Side-chain requirements of a minibinder for an archaeal nucleotidyl transferase domain

The target was an archaeal protein containing a polymerase nucleotidyl transferase domain, and the sequence used may represent only one domain of it. Its binding site comprised an exposed strand, an adjacent helix bearing hydrophobic and polar side chains, and several flanking loops. All structures and binding outcomes described here were computed, and none was checked by experiment.

Target sequence: MRENEALSYEDVRDVMERLRDKLRGKVREAYIIGSVAGGYAIRGESDLDLLIVPEGSSKGLFNLMREEVYLLLDRGLSLDLIVADNETYSHLIKEARKRGIRLI

Starting minibinder, 76 residues: MKTITVNGKTYPRAMRVLLGPGIIVDVAPNPDAKSDDPDALDRLHELVKLLVAGQITEDELRDRLAGVFVVKVSPQ

Backbone model:
Amino acid sequence: MRENEALSYEDVRDVMERLRDKLRGKVREAYIIGSVAGGYAIRGESDLDLLIVPEGSSKGLFNLMREEVYLLLDRGLSLDLIVADNETYSHLIKEARKRGIRLI
Amino acid sequence: MKTITVNGKTYPRAMRVLLGPGIIVDVAPNPDAKSDDPDALDRLHELVKLLVAGQITEDELRDRLAGVFVVKVSPQ
Repeated sequence: MRENEALSYEDVRDVMERLRDKLRGKVREAYIIGSVAGGYAIRGESDLDLLIVPEGSSKGLFNLMREEVYLLLDRGLSLDLIVADNETYSHLIKEARKRGIRLI
Repeated sequence: MKTITVNGKTYPRAMRVLLGPGIIVDVAPNPDAKSDDPDALDRLHELVKLLVAGQITEDELRDRLAGVFVVKVSPQ
């Protein structure tokens, strides 16, 4: 067990709160999902998984998040982005609502 | 830290994007980029849509973004 290597939402809360403020009014829903949301993420091995349900178009969404992507990269974290813009993602949306950390 | 390897060189992966079924796009900063381009991620988004639609190739997408990003496209 490598307790000092745990990655939690608290380790990225400052960045995620910035992102939430930027996404407000621009997307329908947004969640942290995956290992961080589930409490089993490991520094250096786990990504930060973000699921976004767009409000219509996702145009401009990636540029809106550019700064936060680089802040996470400085901490050694890749952002795994899922843009749930069709019904292929309906199961992930249901899981996010149940087990995700809601941002929007 | 996650990475991608393109043409034998390894880069820190900043982002992985899943857009529609079947395509994963991994993105790293290009260390040789001359300037920041604030619209580059929107261009990436539009080019990936063209790739999924079969209107451009992976090489064309990569070439159009090479001045800003290192990009790797993989099947999902």

In the starting model, binder residues Ala14 to Leu18 paired with the target strand at Leu79 and Leu81. The binder's first helix lay against target Phe62 and Asn63, and its basic residues met target Asp47 and Asp80. Each candidate was made by mutating the best binder so far, termed the parent, and was compared with it.

The first candidate changed Pro29 to Phe and Asp42 to Tyr. The proline had rested on target Tyr70 and Leu73, and the aspartate on target Gly60 and Asn63. The candidate was predicted to bind much like the parent, which was retained. In a shifted pose, Phe29 also reached target Phe62 and Val69, while Tyr42 moved to target Lys59. Contacts lost elsewhere may have offset the added packing.

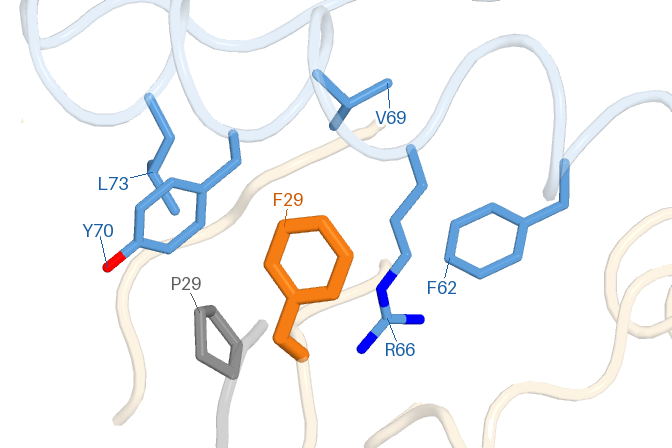
Pro29 to Phe near target Phe62, Val69, Tyr70 and Leu73, with the old side chain gray, the new one orange and target residues blue. Only one of the repeated predictions is pictured each time, with dashes for its possible hydrogen bonds; the description keeps to bonds found in a majority of the models.

Binder Arg13, which formed salt bridges with target Asp47 and Asp80 and a hydrogen bond to target Ser78, was mutated to Tyr. Predicted binding was looser, and the mutation was dropped. No reliable pose emerged, plausibly because a neutral ring cannot balance two neighbouring carboxylates.

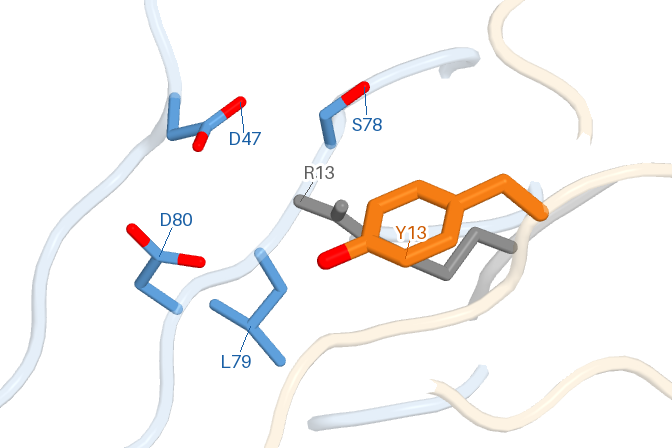
Arg13 to Tyr beside target Asp47, Ser78 and Asp80.

Leu18 to Lys was paired with His45 to Arg. The leucine's backbone had bonded to target Leu81, and the histidine had contacted target Ser58 and Phe62. The prediction was for little change, so the parent stood. Lys18 kept the backbone bond and met target Ile82, while Arg45 exchanged Phe62 packing for a salt bridge with target Asp85, apparently an even trade overall.

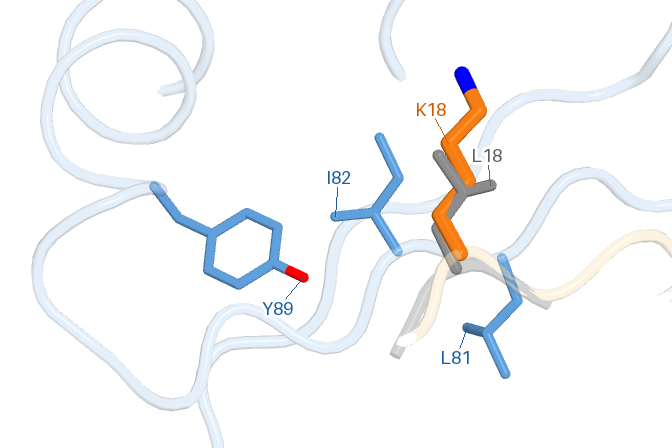
Leu18 to Lys near target Leu81, Ile82 and Tyr89.

Another candidate combined Lys2 to His with Arg16 to Tyr. The lysine had formed a salt bridge with target Asp47, and the arginine had lain over target Asp80 within the paired strand. The predicted interface was far poorer, and the pair was discarded. The binder could not be placed with confidence. Both mutations removed positive charge near an acidic patch, a likely cause, although their effects could not be separated.

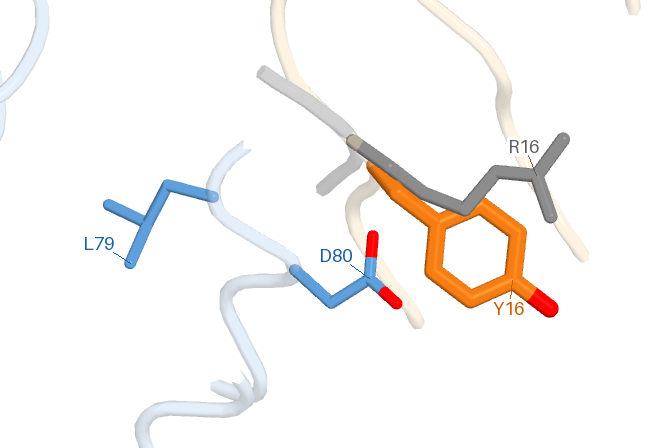
Arg16 to Tyr beside target Leu79 and Asp80.

Asp39 to Thr altered a binder loop residue that only grazed target Asn63. This candidate was expected to bind about as tightly as the parent and did not replace it. Thr39 made no lasting contact, suggesting a peripheral position.

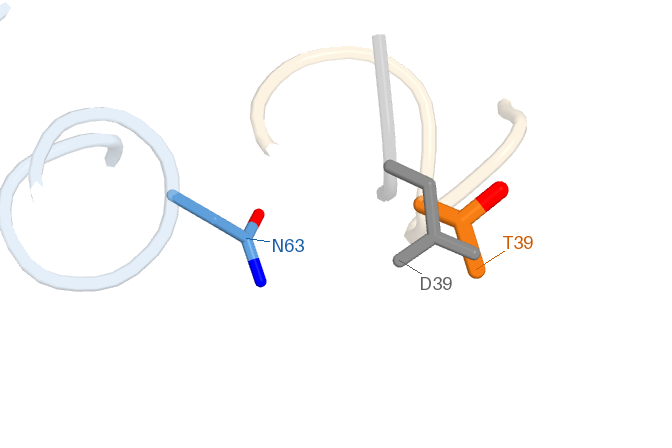
Asp39 to Thr near target Asn63.

In the same loop, Asp37, which lightly brushed target Arg66, was changed to Lys. Computed binding was on par with the parent, which was kept. Lys37 found no stable partner, so the reversed charge probably lay too far out to matter.

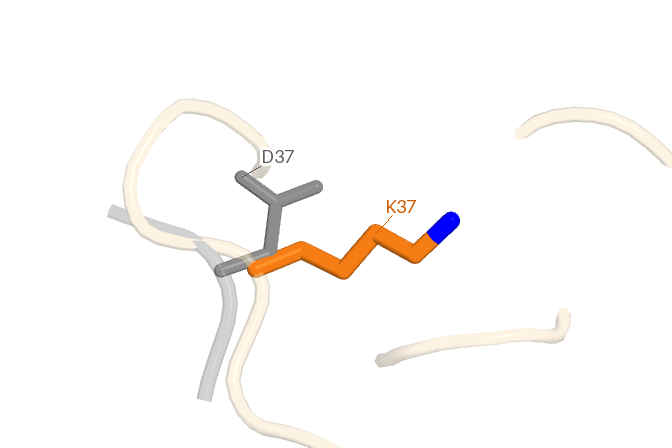
Asp37 to Lys, with no target residue close enough to be drawn.

Met1 to Arg was tested with Arg16 to Asp. The methionine's backbone had bonded to target Gly44, and the arginine had covered target Asp80. Far worse binding was predicted, and neither mutation was kept. Modelling gave no dependable pose. An aspartate facing Asp80 would be expected to repel it, although the change at position 1 may also have contributed.

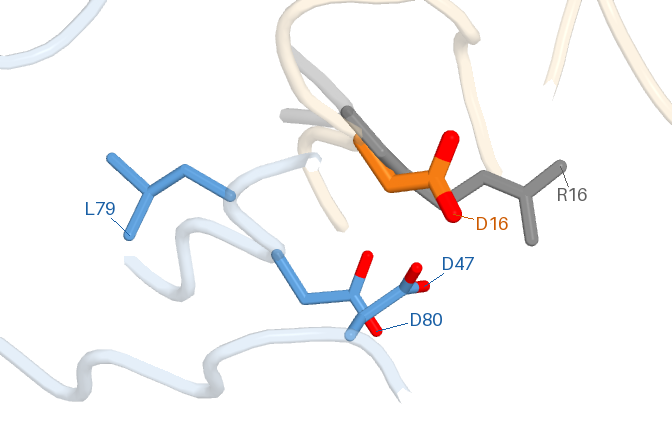
Arg16 to Asp beside target Asp47, Leu79 and Asp80.

Pro29 to Trp, at the contact with target Tyr70 and Leu73, was combined with Asp39 to Gly, at the fringe of target Asn63. The modelled interface was about equal to that of the parent, which stayed. Trp29 added packing on target Val69 and a hydrogen bond to Tyr70, while Gly39 remained marginal. Hydrogen bonds lost from the binder's first helix perhaps cancelled the gain.

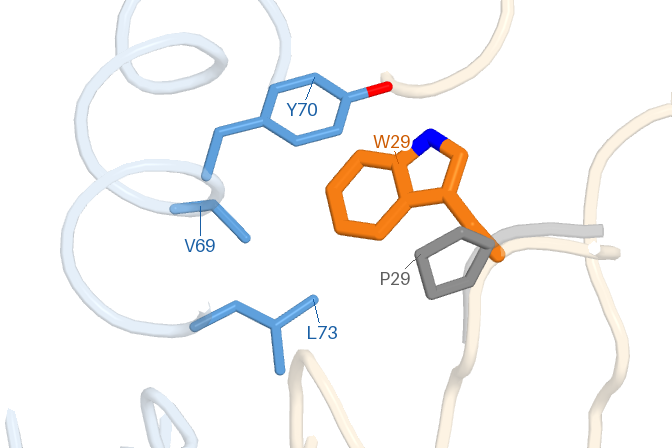
Pro29 to Trp against target Val69, Tyr70 and Leu73.

Met15, in the binder's pairing strand, lay against target Val69 and was mutated to Phe. The candidate was predicted to bind more loosely and was set aside. Phe15 contacted target Leu79 instead, and binder Ala14 lost its packing on target Leu73. The rigid ring probably fitted less well than the flexible methionine.

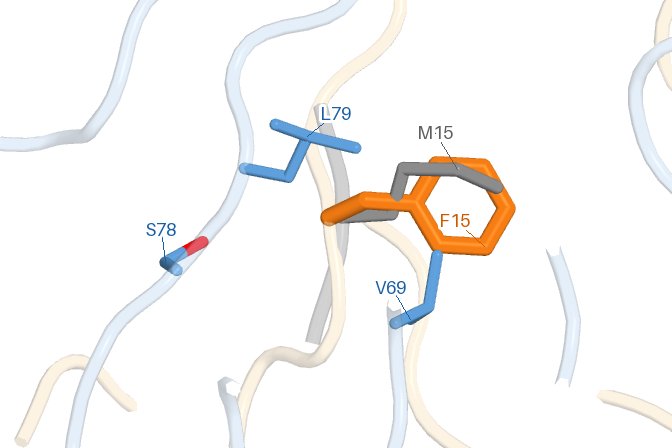
Met15 to Phe among target Val69, Ser78 and Leu79.

Just beyond that strand, Leu19 to Glu was introduced with Gly20 to Phe. The leucine had touched target Phe62, and the glycine backbone had bonded to target Tyr89. Predicted binding was far tighter, and this candidate became the parent. Glu19 hydrogen bonded to target Ser58, packed on target Val83 and took over the backbone bond to Tyr89, despite lying near the like charge of target Asp85. Phe20 only skimmed Tyr89. The new polar contacts may explain the gain, but neither mutation was tested alone.

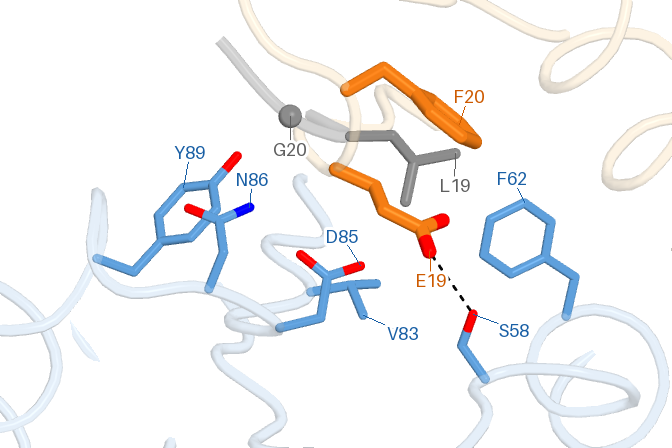
Leu19 to Glu and Gly20 to Phe near target Ser58, Val83, Asp85 and Tyr89.

His45 to Arg was then made by itself in the new parent, where the histidine packed on target Ser58 and Phe62. The prediction was for much worse binding, and histidine was retained. Arg45 again bridged to target Asp85, but it lost both packing contacts and the pose shifted. Since the mutation had been tolerated alongside Lys18, before Glu19 and Phe20 were present, its cost probably depended on its neighbours.

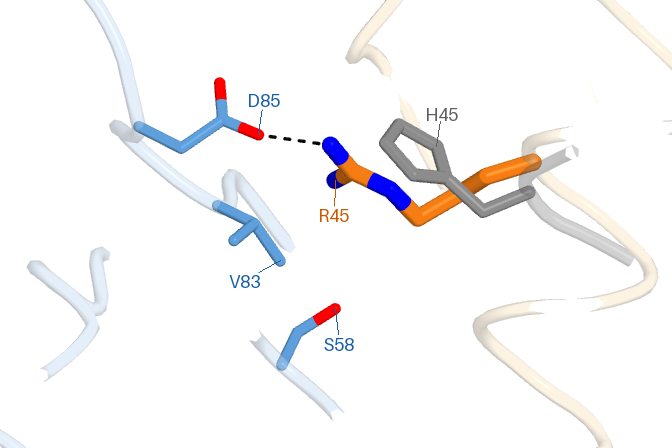
His45 to Arg near target Ser58, Val83 and Asp85, with the old binder laid onto the new pose.

Met15, now in light contact with target Phe62, Val69, Ser78, Leu79 and Leu81, was changed to Gln. The computed interface was far inferior, and the candidate was rejected. No trustworthy pose was obtained. Glutamine is similar in length, so its polar amide was the likely liability in these largely hydrophobic surroundings.

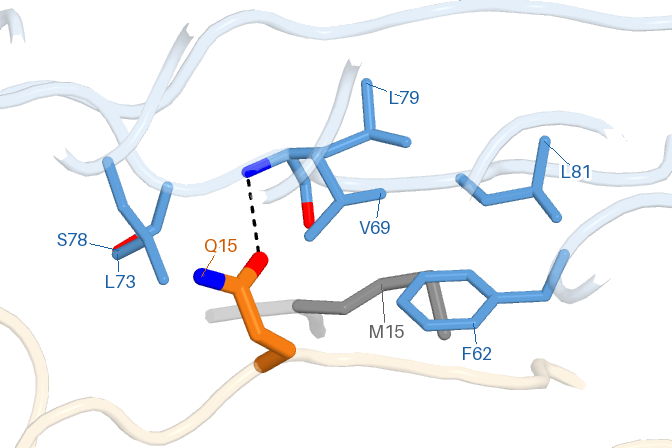
Met15 to Gln among target Phe62, Val69, Leu79 and Leu81.

Arg16 to Lys preserved the charge of the residue that lay over target Asp80. This candidate was predicted to bind much more loosely and was not kept. Lys16 formed a salt bridge with Asp80, yet binder Leu18 lost its backbone bonds to target Leu81 and Val83. Charge alone therefore seemed insufficient, and arginine's broad guanidinium group may have helped keep the strands aligned.

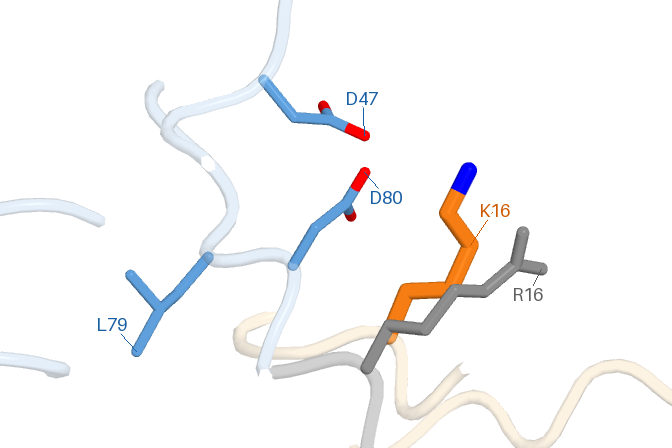
Arg16 to Lys beside target Asp47, Leu79 and Asp80.

Met15 to Ile returned to the loosely touched hydrophobic surface around target Val69 and Leu81. Binding was expected to be far looser, so methionine stayed. Ile15 packed on target Leu73 and Leu81, but the bonds from binder Leu18 to target Val83 and from binder Glu19 to target Ser58 disappeared. Together with the Phe and Gln results, this suggested a need for a side chain both nonpolar and unbranched.

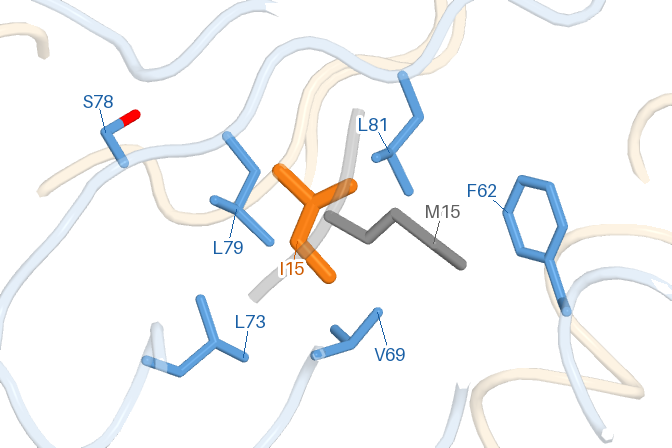
Met15 to Ile among target Val69, Leu73 and Leu81.

Asp37 to Asn was coupled with Glu46 to Met. The aspartate had no consistent target contact, and the glutamate just reached target Lys59. Far worse binding was predicted, and the parent was unchanged. The models settled on no credible pose, which such sparse contacts did not explain.

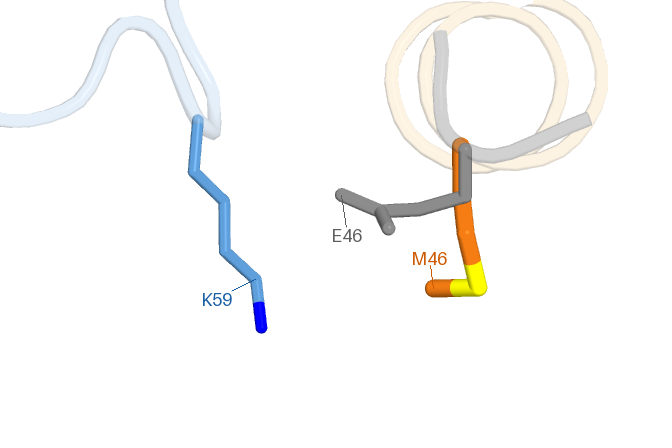
Glu46 to Met near target Lys59, with the variant laid onto the earlier design's pose.

Binder Glu19, in contact with target Ser58, Val83 and Tyr89, was mutated to Trp. The predicted interface was much weaker, and glutamate was kept. Trp19 merely brushed Tyr89, and binder Leu18 lost its backbone bond to Val83. With Phe20 unchanged, this suggested that the end of the strand suited a slimmer hydrogen-bond acceptor better than a bulky ring.

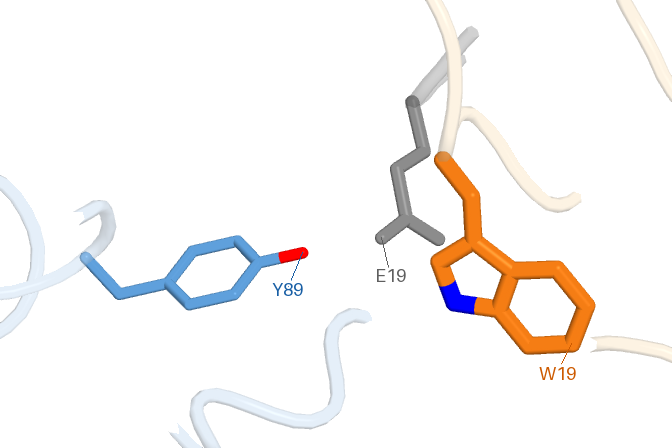
Glu19 to Trp near target Tyr89, with the old binder laid onto the new pose.

Leu41, in the binder's first helix, packed on target Phe62, Asn63 and Arg66 and was changed to Glu. The candidate was modelled as binding much like the parent, which remained in place. Glu41 formed a salt bridge with Arg66 but left the other two residues, so electrostatic attraction may simply have replaced the lost packing.

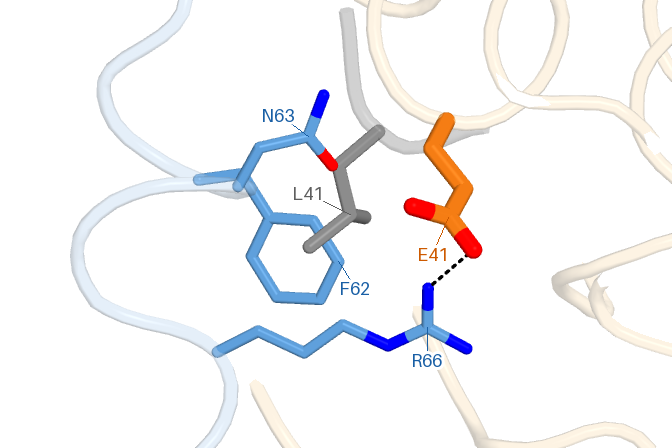
Leu41 to Glu beside target Phe62, Asn63 and Arg66.

The adjacent Asp42, which rested on target Asn63, was mutated to Asn. Predicted binding was tighter, and this candidate became the parent. Asn42 kept that packing, and backbone hydrogen bonds to Asn63 appeared at binder positions 41 and 42. A neutral amide may have let the helix seat more closely against this uncharged polar residue.

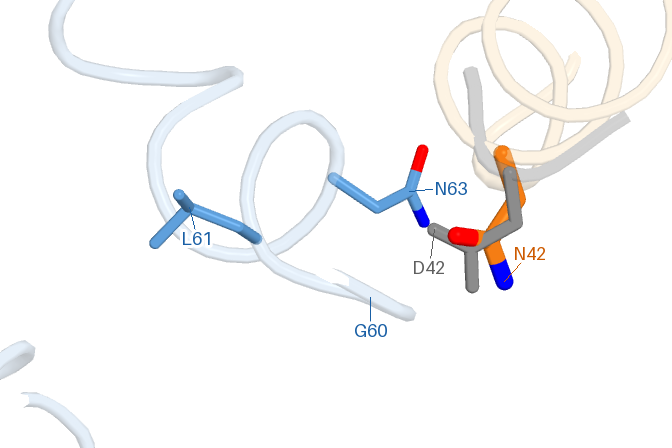
Asp42 to Asn near target Gly60, Leu61 and Asn63.

Leu41, still against target Phe62, Asn63 and Arg66, was next changed to Phe. Better binding was predicted, and the mutation was carried forward. Phe41 preserved those contacts and extended to target Val69 and Tyr70. The larger ring probably covered hydrophobic surface that leucine could not reach.

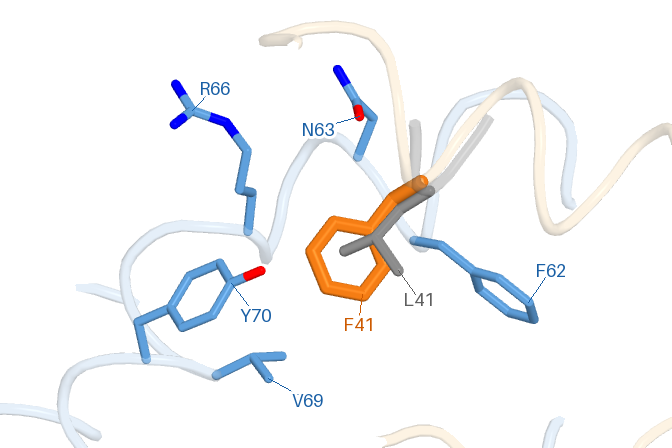
Leu41 to Phe against target Phe62, Asn63, Arg66, Val69 and Tyr70.

The best design thus carried Leu19 to Glu, Gly20 to Phe, Leu41 to Phe and Asp42 to Asn. Its interface was modelled with confidence, and it was predicted to bind far better than the starting minibinder.

Final sequence: MKTITVNGKTYPRAMRVLEFPGIIVDVAPNPDAKSDDPDAFNRLHELVKLLVAGQITEDELRDRLAGVFVVKVSPQ

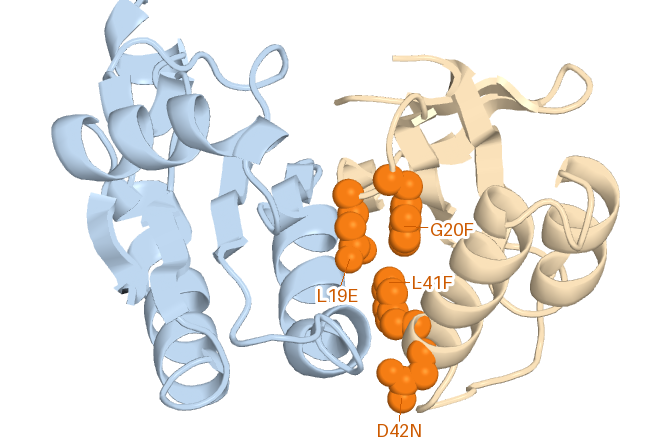
The final complex, with the target pale blue, the binder pale orange and side chains that differ from the start as orange spheres.

Overall, the predictions favored a binder strand paired with target Leu79, Leu81 and Val83, with arginines at binder positions 13 and 16 facing the acidic patch of target Asp47 and Asp80. They favored a flexible, nonpolar methionine at position 15, and glutamate at 19, accompanied by Phe20, to reach target Ser58. Along the target helix, the preferred binder residues were phenylalanine at 41, a neutral amide at 42 and histidine at 45. Binder positions 29, 37 and 39 showed no clear preference, although Asn37 with Met46 fared badly. The predictions argued against replacing either arginine, placing polar, branched or aromatic side chains at 15, or putting tryptophan at 19, and against accepting a new salt bridge at the expense of strand pairing or the overall pose.